Designing a minibinder against a NIPSNAP domain-containing protein from Chloroflexota

Target sequence: MLFMLKETWPTKSSVDVGKVAVQILSMPLPSYVKMYGPFVTLGGDGIKVYTVYDAEKGHEEEWHKELMKQQAEHFGIEGFKSSVEVVLSVQDALPLVGLSL

Starting binder sequence: SDEEELRRILRAAETDLAEFRRLARRFARRKGVSPRIAEFSISFIEGIFRALEASGDGDEADEEAALLFMKAFFSNS

Backbone model:
Amino acid sequence: MLFMLKETWPTKSSVDVGKVAVQILSMPLPSYVKMYGPFVTLGGDGIKVYTVYDAEKGHEEEWHKELMKQQAEHFGIEGFKSSVEVVLSVQDALPLVGLSL
Amino acid sequence: SDEEELRRILRAAETDLAEFRRLARRFARRKGVSPRIAEFSISFIEGIFRALEASGDGDEADEEAALLFMKAFFSNS
């Protein structure tokens, strides 16, 4: 199952976000999860980061809860915003509308 | 100082990403930073500089953010 993590914050909050990132990264990624990214862009509202996680079948809810816990570690960081969405690959999405690659 | 060295490393990221990676990895090893944190931070900083190049409109606040991230990633591990 693919999870899209989107994070945004104003540039002035970067030190606080960086400290949380180091804390999270100090823990090993579970063997049932693969990470793709970080993918970084800049905008008028500061820094935007996209990360994709692929959780193995049978671990989807466990990984979703862990992602939400990691976002909660940012509590109190000024202007920090995040979202976690379940997304489909093109290969998985097209059959739902009667198409294939 | 470590800050002066980090600023020198970041200047390499503006013009020579291969040199940036080499210098950043060397600094991370000297500071005892884990390879996972080091490689994540390198990819993150490369992403910032690629975004600055693509916009053609990056400012000093964005470059200062890159420095703050390097400090956070490499001074607390």

All structures and binding outcomes here were predicted by computation, and none came from an assay.

Round 1. Given A51V/D62F/F73I, the model expected improved binding, and this variant became the working design. In binder helix 4, Asp62 had touched only the target's Leu42, whereas Phe62 also reached Thr11, Gly46 and Ile47. A ring plausibly suited this largely nonpolar patch better than a charge. Val51, in helix 3, kept target Leu42 but lost Thr41, and Ile73, in helix 4, kept Val22 while trading Ala21 for Gly18. No single mutation could be credited.

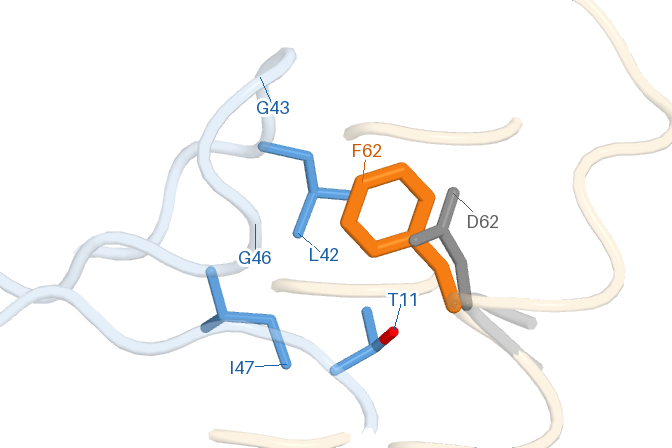
D62F near target Thr11, Leu42, Gly46 and Ile47, with the old side chain gray, the new one orange and target residues blue. In every panel, a dashed line is a polar contact in that particular model; the description keeps to bonds found in a majority of the models.

Round 2. The N76F variant and the working design were predicted to bind about equally. Asn76, in a binder loop, had only grazed the target's Lys19 and Val22. Phe76 rested against Lys19, but binder Ile73 lost target Gly18, so the gain may have been offset. Asn76 stayed.

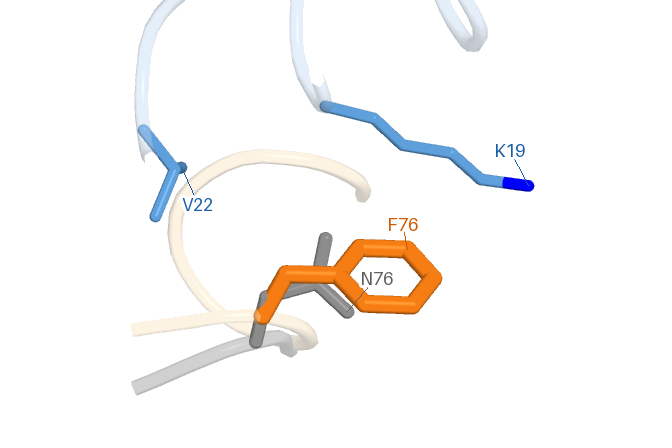
N76F beside target Lys19 and Val22.

Round 3. As a result of A72G, predicted affinity rose, and the mutation was kept. Ala72, in binder helix 4, had pressed against the target's Val15 and Gly18, which glycine only brushed. Elsewhere, binder Ile37 reached target Val22, binder Leu68 reached Ser14, and binder Arg36 gained hydrogen bonding to the Met27 backbone. Removing the methyl group may have let the binder settle closer to the target helix.

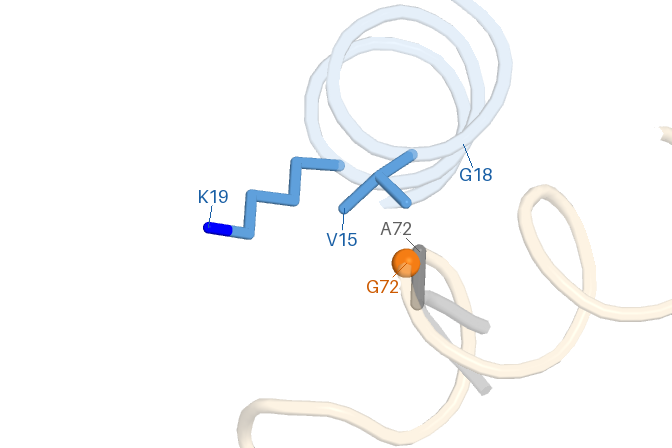
A72G facing target Val15, Gly18 and Lys19.

Round 4. The predicted effect of F62W was much weaker binding, so Phe62 remained. Tryptophan kept the target's Leu42 and Ile47 and added Thr41, but gave up Thr11 and Gly46. Binder Leu52 also lost its hold on Leu42. The larger ring probably did not fit the space that phenylalanine filled, and displaced its neighbors.

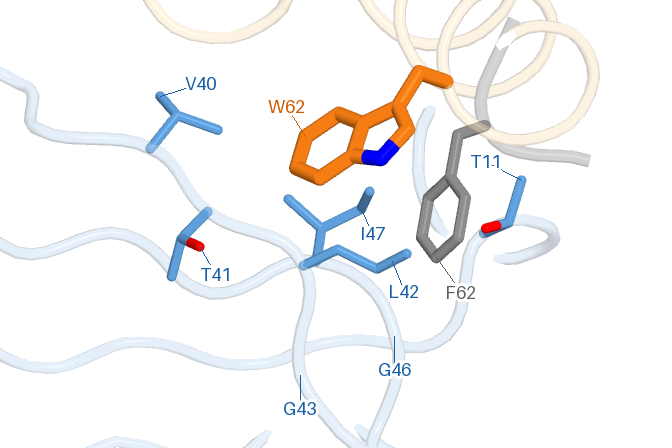
F62W among target Thr11, Thr41, Leu42, Gly46 and Ile47.

Round 5. With L68M, the target was expected to be held about as tightly, and the mutation was not adopted. Leu68, in binder helix 4, lay against the target's Ser14 and Val15. The longer, flexible methionine kept both and extended to Lys12, to no apparent benefit.

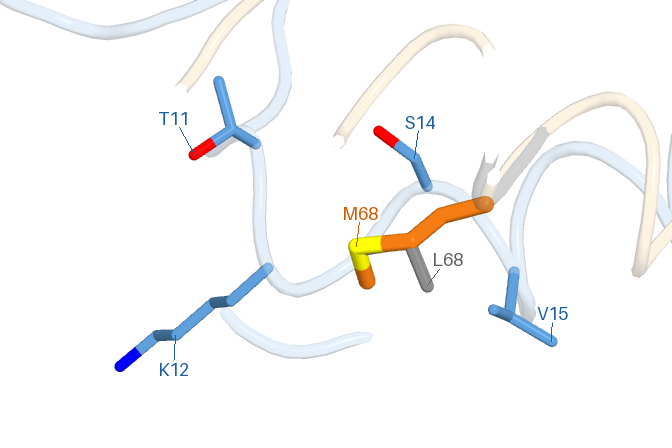
L68M beside target Lys12, Ser14 and Val15.

Round 6. Given F44V, the model expected better binding, and Val44 entered the working design. Phe44, in binder helix 3, had contacted the target's Trp9, Val40, Ile47 and Val49, while valine touched only Pro38. Binder Phe69, however, regained a contact with Trp9 that it had lost in round 1. The bulky ring at 44 may have crowded the interface, although the contacts alone did not explain the gain.

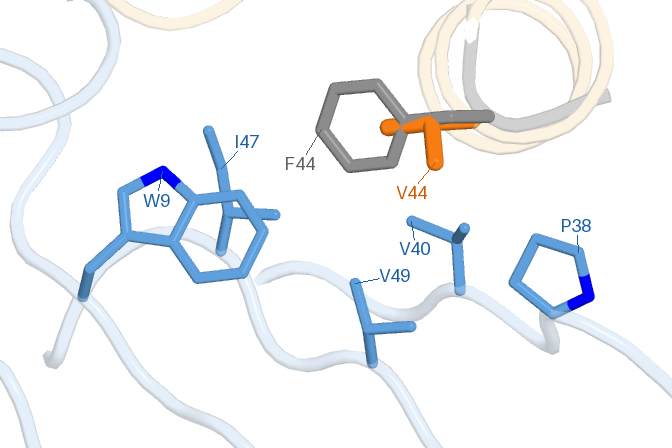
F44V near target Trp9, Pro38, Val40, Ile47 and Val49.

Round 7. Set against the working design, the F69N variant was predicted to bind more weakly and was dropped. Phe69, in binder helix 4, had covered the target's Trp9, Val17 and Gly18. Asparagine exchanged these for a hydrogen bond to the Ser14 backbone, and binder Arg36 stopped lying against target Leu25. The polar bond apparently could not replace the buried ring.

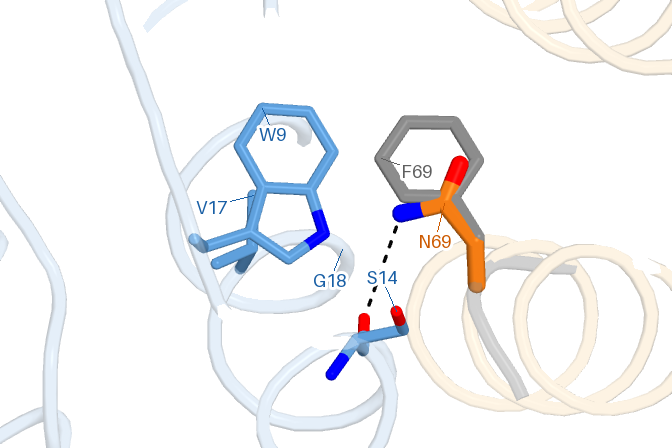
F69N with target Trp9, Ser14, Val17 and Gly18.

Round 8. As a result of F69I, computed affinity fell, and Phe69 stayed. Isoleucine touched only the target's Ser14, leaving Trp9, Val17 and Gly18 behind. Being hydrophobic thus seemed insufficient here, and the reach and flat shape of phenylalanine probably mattered too.

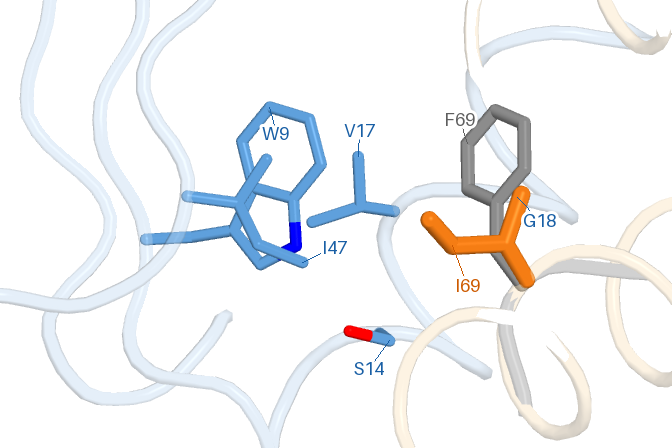
F69I with target Trp9, Ser14, Val17 and Gly18.

Round 9. The modelled effect of L52A/F62Y/A65K was far weaker binding, and none was kept. In binder helix 3, shortening Leu52 removed its contact with the target's Leu42. Tyr62 retained only Leu42 from the phenylalanine's patch. Ala65, in helix 4, had touched target Thr11; lysine hydrogen-bonded to it and reached Leu42 and Ile47. Adding polar groups while thinning this nonpolar cluster may have been costly, but the individual effects could not be separated.

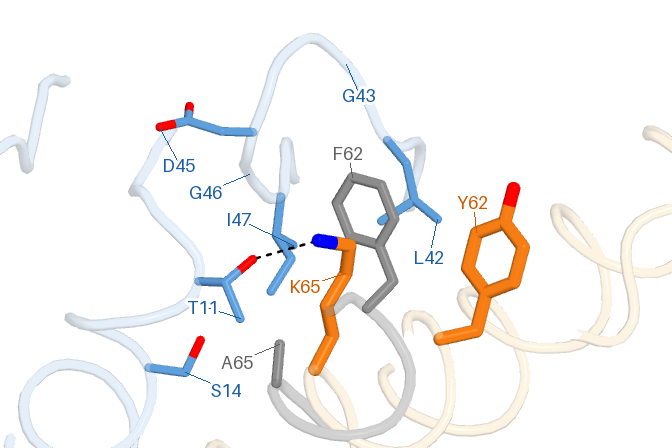
A65K and F62Y near target Thr11, Leu42, Gly46 and Ile47.

Round 10. With F69S, the target was expected to be held far more weakly, and the working design was unchanged. The model could not place this binder with confidence, so no new contacts could be described. Small, polar serine presumably left bare the target's Trp9, Val17 and Gly18, which Phe69 had covered.

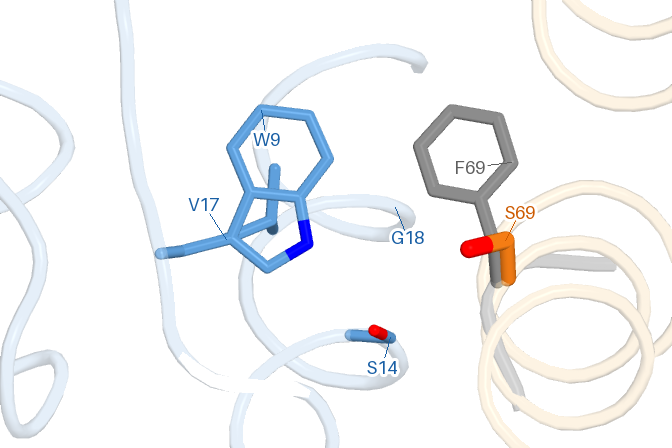
F69S with target Trp9, Ser14, Val17 and Gly18.

Round 11. Given S55R, the model expected essentially unaltered binding, so Ser55 remained. This residue in binder helix 3 had made no consistent contact with the target. Arginine lay along target Leu42 and hydrogen-bonded to its backbone, but the cost of ordering and desolvating a long, charged side chain may have cancelled the benefit.

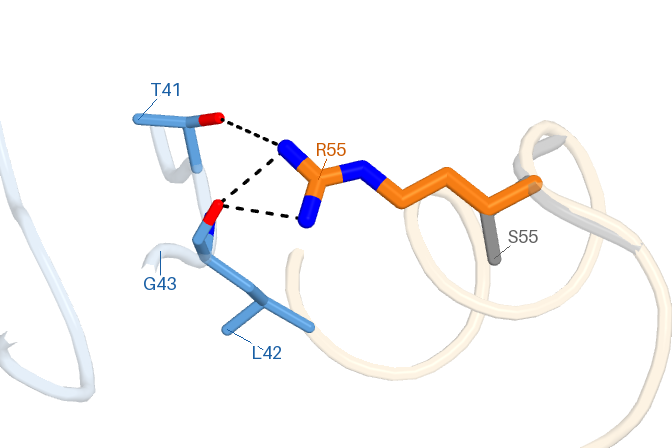
S55R beside target Thr41, Leu42 and Gly43.

Round 12. The A61E variant was predicted to bind about as well as the working design and was not kept. Ala61, in binder helix 4, had just skimmed the target's Thr11, whereas glutamate leaned on it and formed a hydrogen bond. At the edge of an interface, such a bond competes with water, which may explain its small worth.

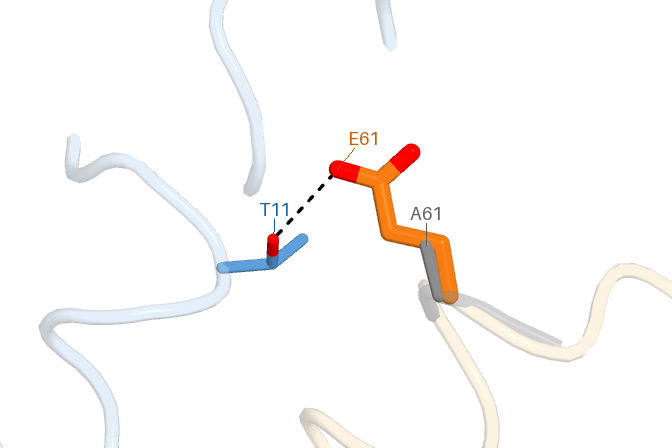
A61E next to target Thr11.

Round 13. As a result of R36K/L52F/G72A, predicted affinity dropped sharply, and all were discarded. Arg36, in binder helix 3, had hydrogen-bonded to the backbone of the target's Leu25 and Met27 and lain against Leu25, Pro28 and Leu29. Lysine kept only the Met27 bond and the side-on contact with Leu25. Phe52 touched target Leu42, as leucine had. Ala72 again met target Val15 and Gly18, while binder Leu68 lost Ser14 and binder Phe69 lost Trp9. Round 3 suggested that restoring alanine contributed, but each mutation's share was unknown.

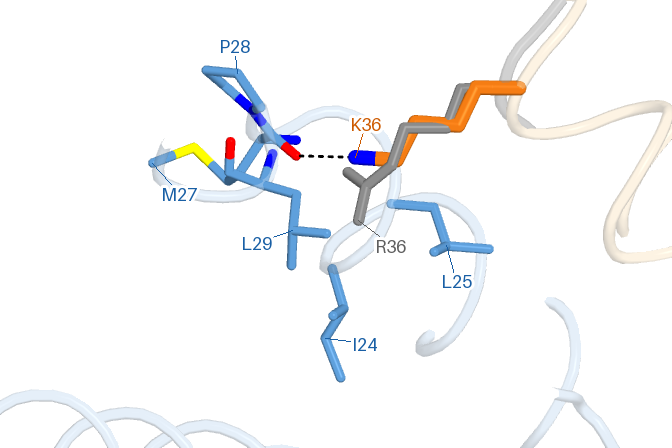
R36K near target Leu25, Met27, Pro28 and Leu29.

Round 14. The expected effect of F40M was binding neither stronger nor weaker, and Phe40 was retained. This ring in binder helix 3 had spanned the target's Leu25, Met35 and Pro38. Methionine kept only Leu25, suggesting that the other contacts were dispensable while a nonpolar side chain remained.

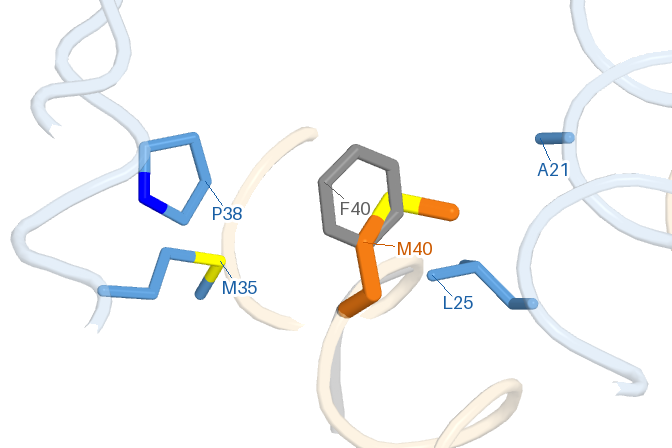
F40M with target Leu25, Met35 and Pro38.

Round 15. With F40I/A61D/F69H, the target was expected to be held more weakly, so the set was rejected. Ile40 kept the target's Leu25 and Met35 but lost Pro38, and Asp61, like alanine, hardly reached Thr11. His69 kept target Val17 and bonded to the Ser14 backbone, but lost Trp9 and Gly18. Binder Arg36 also lost hydrogen bonds to target Leu25 and Met27. Earlier rounds made the replacement of Phe69 a plausible cause, though it was not isolated here.

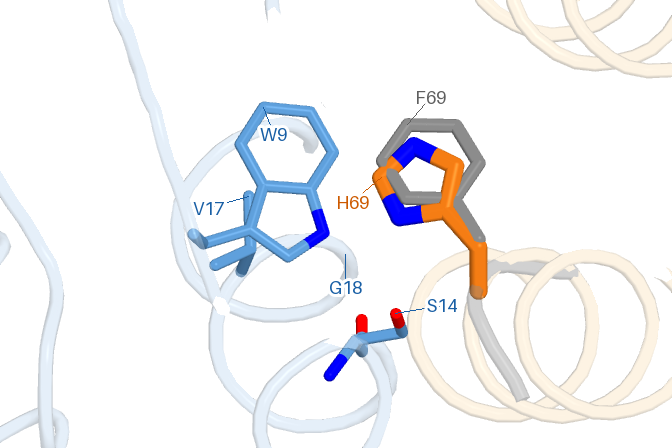
F69H with target Trp9, Ser14, Val17 and Gly18.

Round 16. Given A61S, the model expected much the same binding, and Ala61 stayed. Serine, like alanine, made only glancing contact with the target's Thr11, consistent with a peripheral position that contributed little.

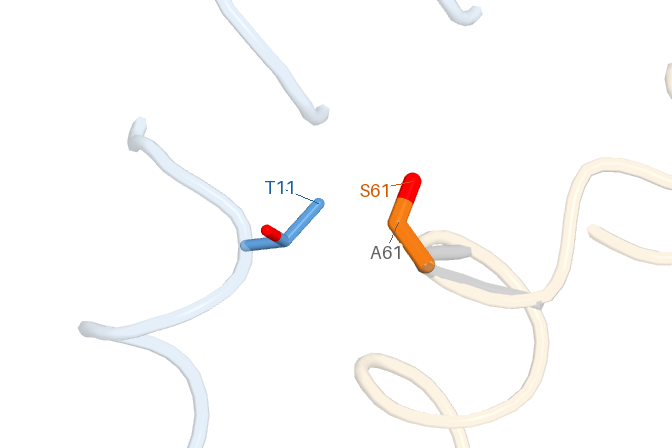
A61S next to target Thr11.

Round 17. The L68E variant and the working design were predicted to bind similarly, so Leu68 remained. Glutamate kept the target's Val15 but lost Ser14, and binder Arg36 loosened its contacts with target Leu25 and Met27. Tolerance of both methionine and a charged residue suggested that position 68 was partly exposed to water.

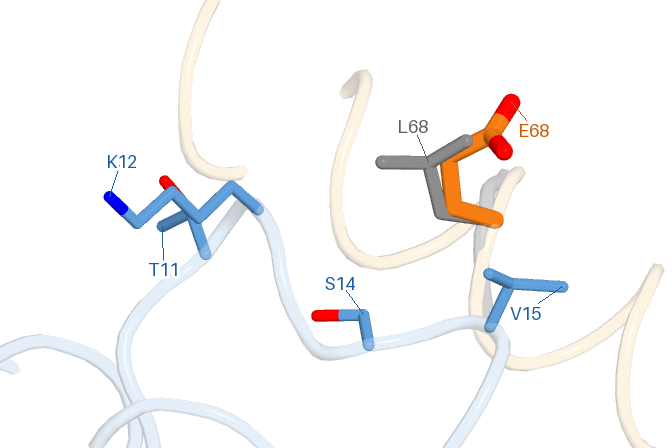
L68E beside target Lys12, Ser14 and Val15.

Round 18. As a result of I37V, predicted affinity was neither gained nor lost to any clear degree, and Ile37 was kept. In binder helix 3, both side chains touched the target's Val22 and Leu25, so the extra carbon of isoleucine seemed unnecessary.

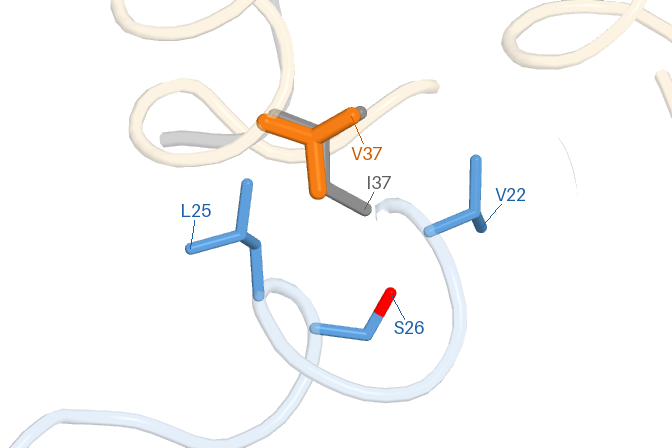
I37V near target Val22, Leu25 and Ser26.

The best design overall carried F44V/A51V/D62F/A72G/F73I. It was predicted to bind far better than the starting binder, with a confidently modelled interface.

Final binder sequence: SDEEELRRILRAAETDLAEFRRLARRFARRKGVSPRIAEFSISVIEGIFRVLEASGDGDEAFEEAALLFMKGIFSNS

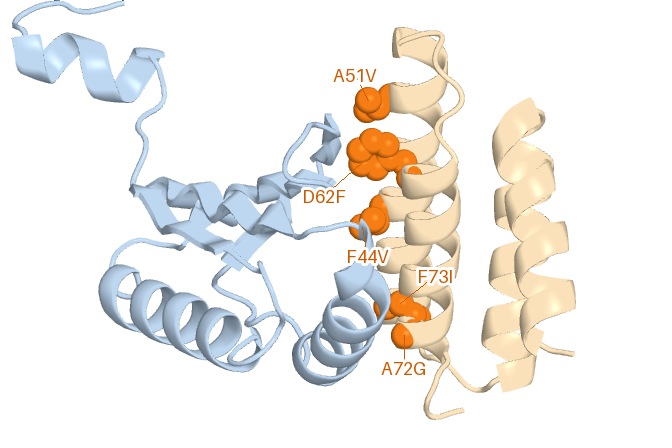
The final complex, with the target pale blue, the binder pale orange and side chains that differ from the start as orange spheres.

For this target, the predictions favored a mostly nonpolar face on binder helices 3 and 4, with side chains closely matched to the available space. They favored phenylalanine at 69, against target Trp9, Val17 and Gly18, and at 62, against target Thr11, Leu42, Gly46 and Ile47. Binder Ile48, Val51 and Leu52 completed the cluster around Leu42. Smaller residues were preferred at 44 and 72, namely valine and glycine.

Near target Val22 and Leu25, the best design used nonpolar residues at binder positions 37, 40 and 73, with some latitude at 37 and 40. Binder Arg36 bonded to the nearby target backbone, though its value was never tested alone. Binder positions 55, 61, 68 and 76 tolerated the changes tried, but extra contacts there brought no predicted gain. The predictions argued against polar or branched aliphatic replacements for Phe69, tryptophan at 62, and a return to greater bulk at 44 or 72.